# Designing a minibinder against maltose O-acetyltransferase from Flavobacteriaceae

Target: MKIEKAHRGDAEKITDLTICSKNYWNYGDSQIAEWKDELTITSKYIDENQVYKLTINNELIGFYAFRPENNELVKLNFLFIEPKYIGKGHGKILMTDFVKRIEKTGHKKATLDADPNAEKFYESVGFKVVGKLKSSIKDRFLPIMEMEIKPAYNNI

Starting binder: MADKIIVPLDELSEEVARRLEEAMDESDFDRIKDILVEAGILERDRDYEVRPIISYRERSAETPGGVYLEVYILGGGYTPPRRDASAANQ

Predicted complex (target, then binder):
């Protein structure tokens, strides 16, 4: 099991995983097609953002992506796990890696817009709901969640 | 990477809020941009598009709470809004 920075050549595999993982919640192919642009992770995106992949025996299992919003806040844009590996602790492993990484950058908060099906997972990581965002699906909202990040102590 | 601004709807003049609501109902993003430029919230001189999203935020020490217009600014290298692009697992 290995977590490493993604490179631009991973764009197609990461996009395919994102689309499959998003449909784990049974949105259906029509709805997923409407979100295609949002779910596409291009080589340019990987070059310009912090993207980390989880592999087992060189198989892509999952990834997360984030960017700074300002000097105090980072936004987690993506967290996706290959459907057959969902519910086996890999999301927690990726989030532990994310938190450790952000502790080193000096940012004080992380934020995300959660799939409603994922709210409880992010609560278990330490995020709290602070608002909601209107979805493209009528009468659907995405929880806006935040978590405080402890500063790294050992910077020698 | 797209810039984003957050506009408290309660702090806009009644006329600006009304015009924004009408443009939002029609999904007229160019008109939304024009309204925000006229209101002094966005700059006119750059080639970009806007994508607005409604959010509701809870009151906190840092935020008064209420209804917000979250405006994604798309320029140069398009980055689409991340409205529905999160998933979880456990």

All structures here are predicted, and every outcome comes from comparing computed interfaces, not from measurement.

## The binder's second strand and tail

Q: What follows from swapping the binder's Ile53 to Asp, Arg57 to Phe and Ala85 to Tyr? On the target, the first touches Leu133, the second Ile144, and the third Glu38 and Phe78.

A: Predicted binding is far weaker, so the starting design remains the template, the best design so far. No reliable pose emerges, and no single swap can be blamed.

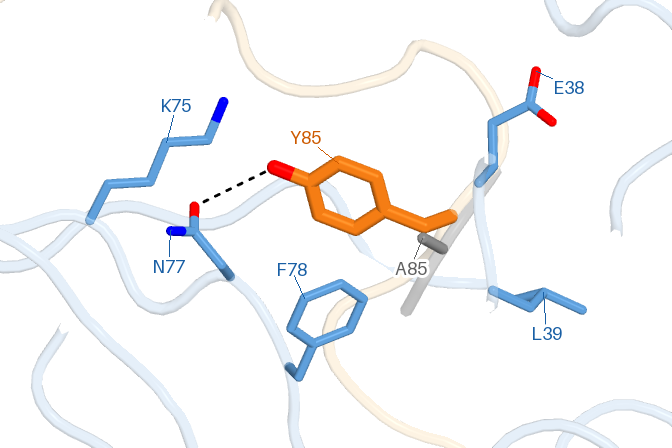
Ala85 to Tyr near target Glu38 and Phe78, with the old side chain gray, the new one orange and target residues blue. Each close-up shows one of several predicted models, with close polar atoms joined by dashes; only those that persist from model to model count as bonds in the text.

Q: What about Ala2 to Gln, Ile54 to Val and Ala87 to Val? Ala2 has no lasting contact, Ile54 pairs backbones with target Lys134, and Ala87 rests against target Phe80.

A: Predicted binding is about the same, and the template stays. Val54 keeps the pairing, plausibly because both side chains suit strands, while Val87 meets target Leu79.

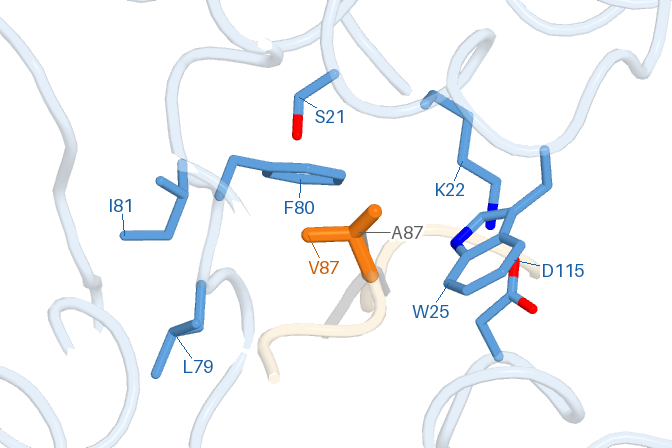
Ala87 to Val near target Leu79 and Phe80.

Q: In the binder's tail, Asp84 forms a salt bridge with target Arg140 and hydrogen bonds with target Trp35, Ser135 and Ser136. What does Asp84 to Glu do?

A: It leaves predicted binding essentially unchanged and is not kept. The longer acid loses those hydrogen bonds but bridges both Lys22 and Arg140 on the target, which may compensate.

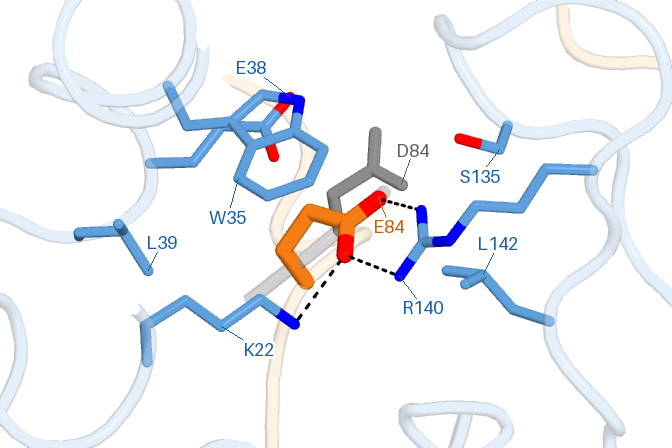
Asp84 to Glu among target Lys22, Trp35 and Arg140.

Q: Just past the second strand, Tyr56 pairs backbones with target Lys132 and touches target Lys134 and Phe141. How does Tyr56 to Glu fare?

A: Predicted binding becomes far stronger, making this the template. Glu56 pairs with target Val130 instead, and Ile54 releases target Lys134, suggesting that the strand slides two residues into a new register, or alignment. Binder Glu26 gains a salt bridge to target Lys138, and binder Ser27 reaches target Ser135 and Ser136. The gain probably reflects this rearrangement, since Glu56 itself forms no salt bridge.

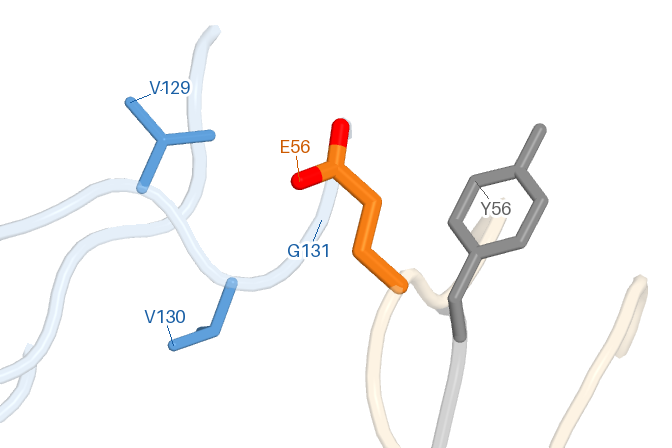
Tyr56 to Glu near target Val129, Val130 and Gly131, with the old binder laid onto the new pose.

Q: What happens with Glu49 to Leu, Glu56 to Tyr and Arg82 to Pro? Glu49 sits near target Glu38, and Glu56 pairs with target Val130. Arg82 hydrogen-bonds to the target backbone at Asp37, Glu38 and Thr40.

A: The trio gives stronger predicted binding and becomes the template. Leu49 removes a likely repulsion between acids, and Pro82 lies against target Glu38, Asn77 and Phe78, perhaps stiffening the tail. The restored Tyr56 covers target Val129 through Lys132 in the new register, which therefore does not require Glu56. Credit cannot be divided among the swaps.

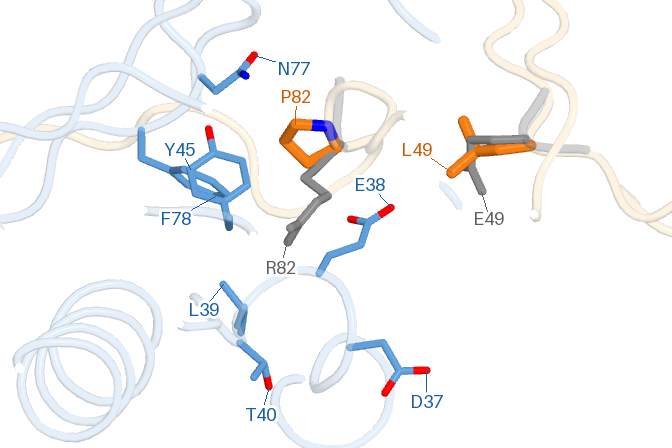
Arg82 to Pro and Glu49 to Leu, with target Glu38, Asn77 and Phe78.

Q: How about Phe29 to Gln, Asp84 to Met and Ala88 to Lys? Phe29 touches target Ser135, Asp84 bridges target Arg140, and Ala88 pairs backbones with target Leu79.

A: This trial is discarded, with much weaker predicted binding. All three contacts disappear; Met84 lies against target Lys22, Trp35 and Leu142, and Lys88 against target Trp25. Losing the acid may matter, but its effect is not isolated here.

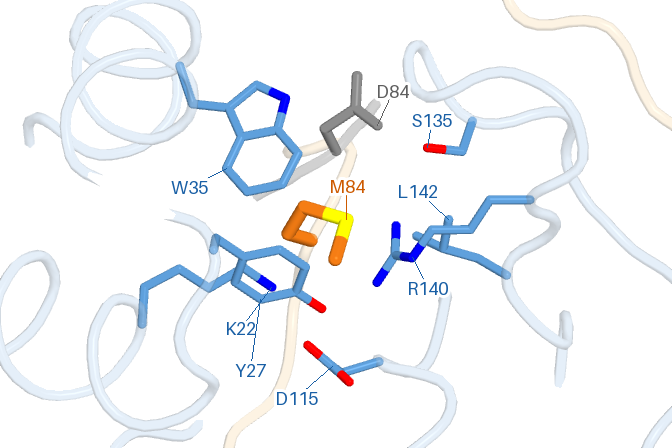
Asp84 to Met among target Lys22, Trp35, Arg140 and Leu142.

## The strand pairing and surrounding contacts

Q: Ile54 now pairs backbones with target Lys132 and touches target Phe141. What comes of Ile54 to Glu?

A: Little changes in predicted binding, so the template stands. Glu54 keeps the pairing and trades the Phe141 contact for a salt bridge to target Lys132, apparently an even exchange.

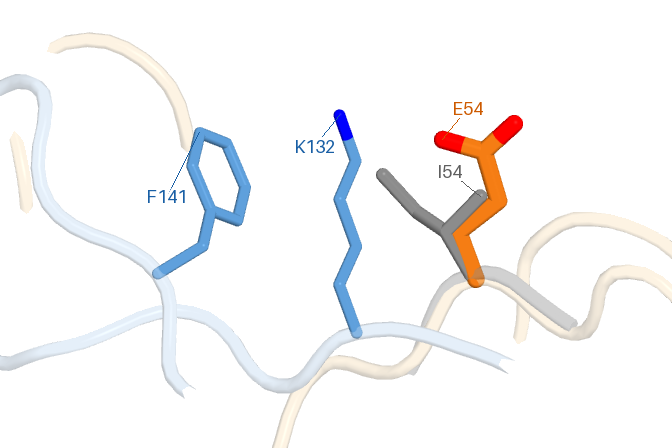
Ile54 to Glu beside target Lys132 and Phe141.

Q: On the same strand, Pro52 makes a backbone hydrogen bond with target Lys134. What does Pro52 to Val do?

A: Predicted binding is far weaker, and proline stays. Val52 has no stable contact, the pose moves, and binder Glu26 and Ser27 lose their partners. Ile54 again pairs with target Lys134, as at the start. Proline lacks a backbone NH, so it may discourage that older register.

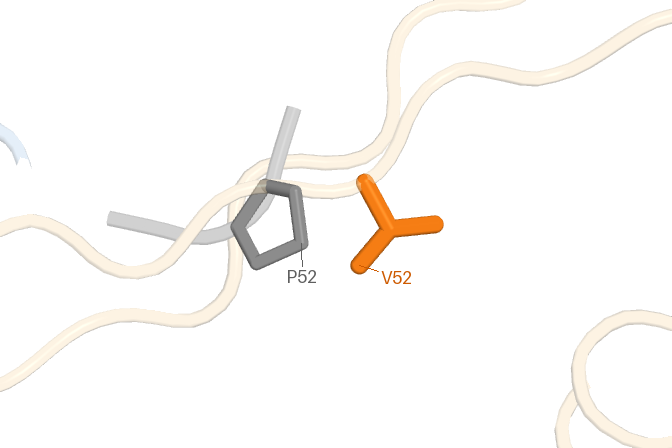
Pro52 to Val, with the old binder laid onto the new pose.

Q: What follows from Ser27 to Gly, Ile53 to Val and Pro81 to Glu? On the target, these residues respectively bond to the Ser135 backbone, touch Ile144 and touch Lys75.

A: Much weaker predicted binding leaves the template in place. Val53 keeps its contact, but Gly27 loses the hydrogen bond and neighboring Glu26 its salt bridge. Glu81 bridges target Lys75 while approaching the target acids Glu69 and Asp113. Lost bonds and repulsion could both contribute.

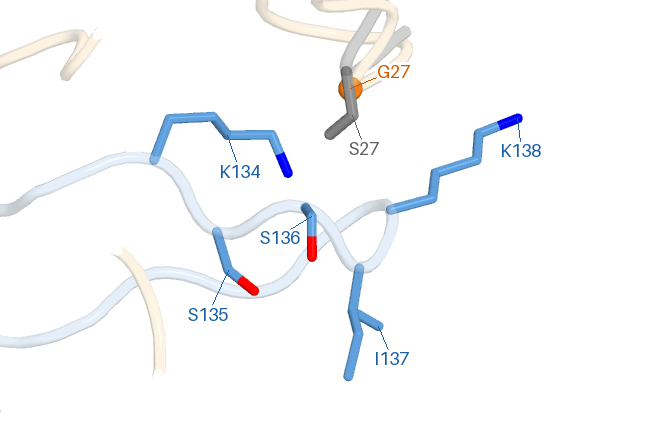
Ser27 to Gly beside target Ser135, Ser136 and Lys138.

Q: Tyr72, on the binder's third strand, only grazes target Glu69. How does Tyr72 to Phe fare?

A: Predicted binding holds roughly level, and the swap is dropped. Phe72 has no lasting target contact, suggesting that the hydroxyl contributes little.

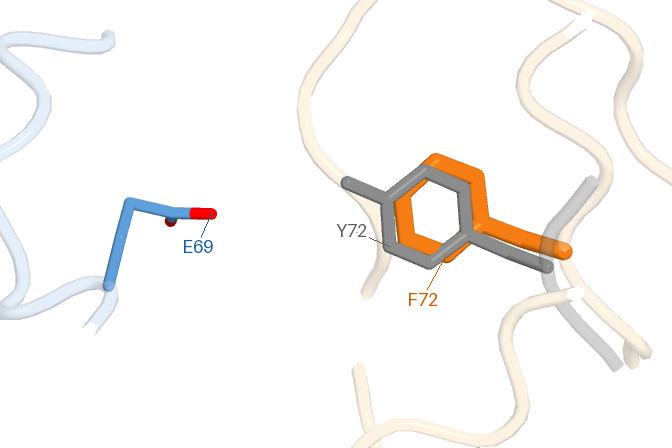
Tyr72 to Phe near target Glu69.

Q: What about Asp25 to Thr, Arg51 to His and Pro81 to Tyr? Asp25 brushes target Lys134 and Lys138, Arg51 bridges target Asp113 and touches target Leu133, and Pro81 meets target Lys75.

A: Together they make predicted binding far weaker and are not kept. The binder shifts, and none of the new residues holds a contact. Losing the Arg51 salt bridge or the rigidity of Pro81 might be responsible.

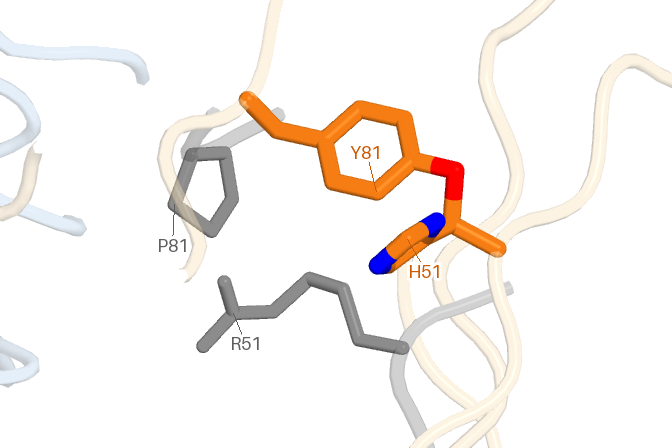
Arg51 to His and Pro81 to Tyr, with the old binder laid onto the new pose.

## The tail and the loop after the second strand

Q: Tyr78 lies against target Arg67 and hydrogen-bonds to it. What happens with Tyr78 to Asn?

A: Predicted binding barely moves, and the template stays. Asn78 only skims target Glu48 and Arg67, while binder Lys4 gains a salt bridge to target Glu69, possibly offsetting the loss.

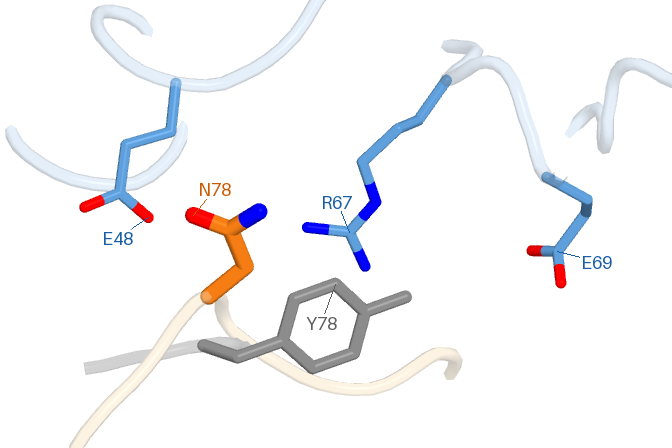
Tyr78 to Asn near target Glu48, Arg67 and Glu69.

Q: What do Glu26 to Leu, Arg57 to Ser and Arg83 to Ile do together? Glu26 bridges target Lys138, Arg57 bridges target Glu146, and the Arg83 backbone bonds to target Glu38.

A: With predicted binding about equal, none is carried forward. Both salt bridges go, but binder Arg59 takes over at target Glu146. Ile83 keeps the backbone bond and adds contact with target Leu133, so gains may balance losses.

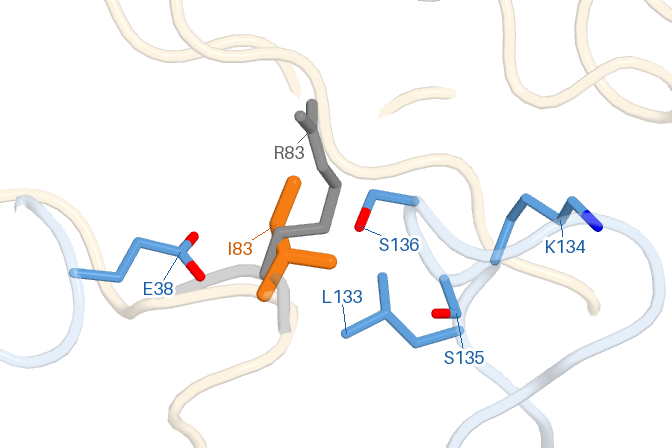
Arg83 to Ile near target Glu38 and Leu133.

Q: Asp84 still engages the target's Arg140, Ser135 and Ser136. What comes of Asp84 to Ile?

A: Predicted binding is weaker, so aspartate remains. Ile84 rests against target Trp35, Glu38 and Leu39, but its side chain offers neither charge nor hydrogen bonds. Since glutamate is tolerated in an earlier template, negative charge seems to be what this pocket favors.

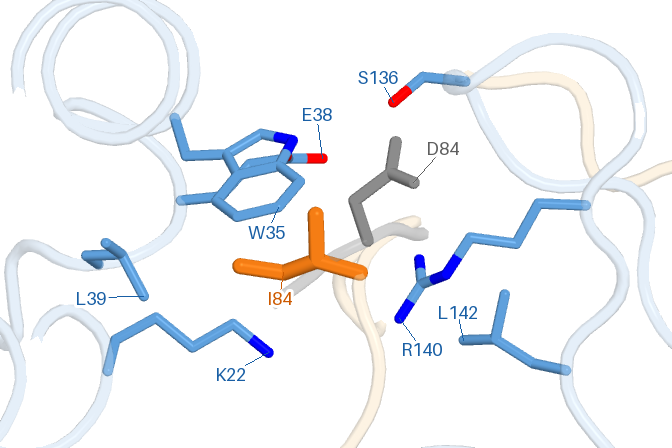
Asp84 to Ile among target Trp35, Glu38, Leu39 and Arg140.

Q: How does Tyr78 to Gln fare, given the tyrosine's hydrogen bond to target Arg67?

A: No clear change appears in predicted binding, and the template stands. Gln78 grazes target Lys44, Glu48 and Arg67, and binder Lys4 again bridges target Glu69. As with asparagine, the ring appears dispensable.

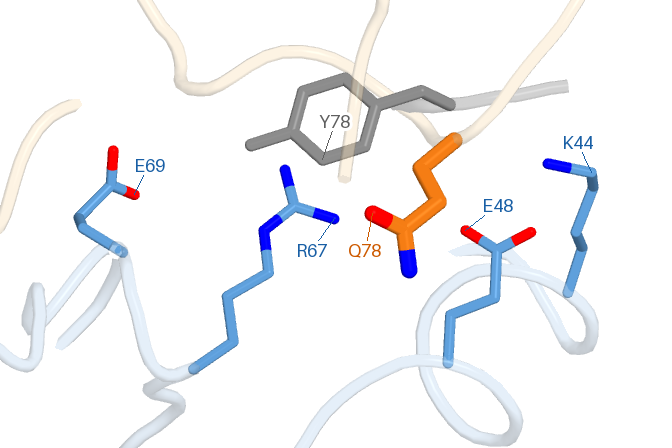
Tyr78 to Gln near target Lys44, Glu48 and Arg67.

Q: Ala88 pairs backbones with target Leu79 and touches target Phe80 and Asp115. What does Ala88 to Ile do?

A: Predicted binding is similar, so alanine stays. Ile88 reaches target Leu79, Gly91, Phe121 and Tyr122, but its backbone pairing goes, as does that of binder Ala87 with target Asp115. Added hydrophobic contact may just repay the lost bonds.

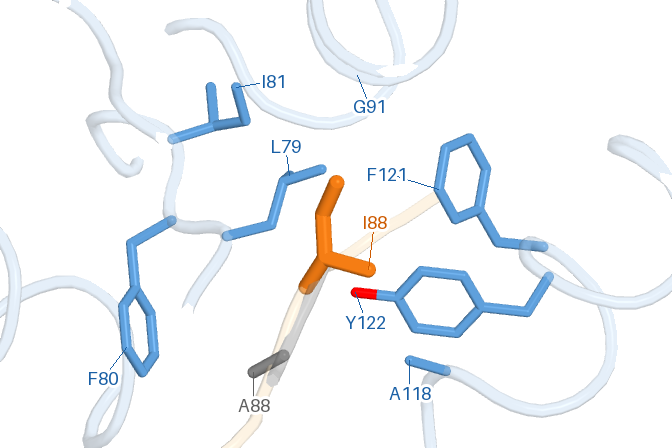
Ala88 to Ile among target Leu79, Phe121 and Tyr122.

Q: Arg57 bridges target Glu146, touches target Val130 and sits near the positive target Lys109. What follows from Arg57 to Asn?

A: The swap leaves predicted binding much as it was and is not adopted. Asn57 only brushes target Val130. Losing an attraction and a repulsion together may cancel out, which also fits the earlier serine swap.

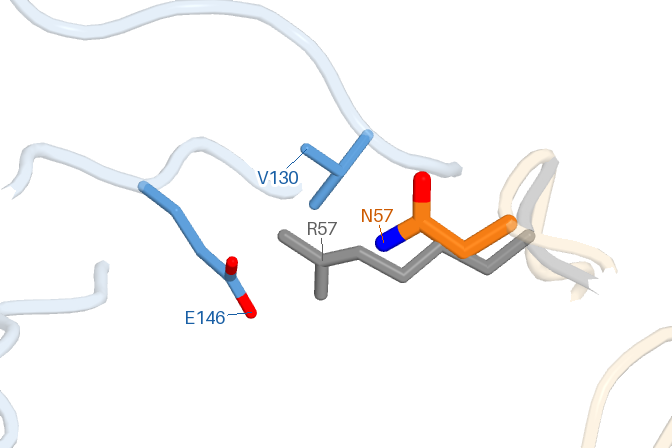
Arg57 to Asn near target Val130 and Glu146.

## The whole interface

The best design comes from the fifth trial, with far stronger predicted binding than the start. Because position 56 returns to tyrosine, it differs only by Glu49 to Leu and Arg82 to Pro.

Final binder: MADKIIVPLDELSEEVARRLEEAMDESDFDRIKDILVEAGILERDRDYLVRPIISYRERSAETPGGVYLEVYILGGGYTPPPRDASAANQ

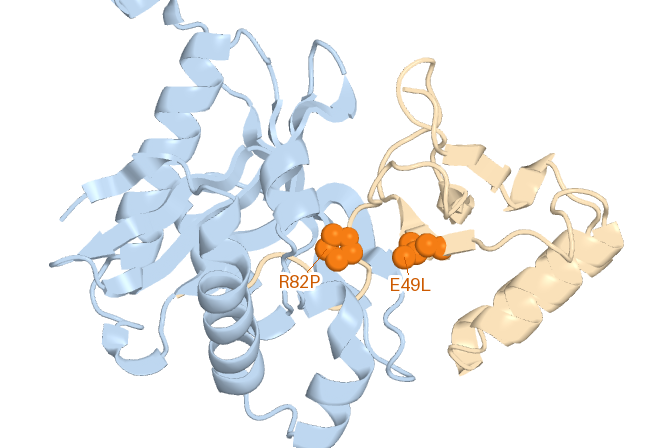
The final complex, with the target pale blue, the binder pale orange and side chains that differ from the start as orange spheres.

The predictions favor a binder strand whose Pro52, Ile54 and Tyr56 pair with the target backbone at Lys134, Lys132 and Val130. Proline at 52 appears to hold this register, which brings binder Ser27 to the target's Ser135 loop. Side chains at 54 and 56 seem freer to vary.

In the tail, they favor an acid at binder position 84, facing target Arg140, while Ala87 and Ala88 supply backbone bonds. Uncharged Leu49 and rigid Pro82 near target Glu38 are favored together, though neither is tested alone. Binder positions 57, 72 and 78 tolerate some substitution without predicted gain.

The predictions argue against valine at 52 and a hydrophobic residue at 84. Binder Ser27, Arg51 and Pro81 are also worth preserving, though that evidence comes only from combined swaps.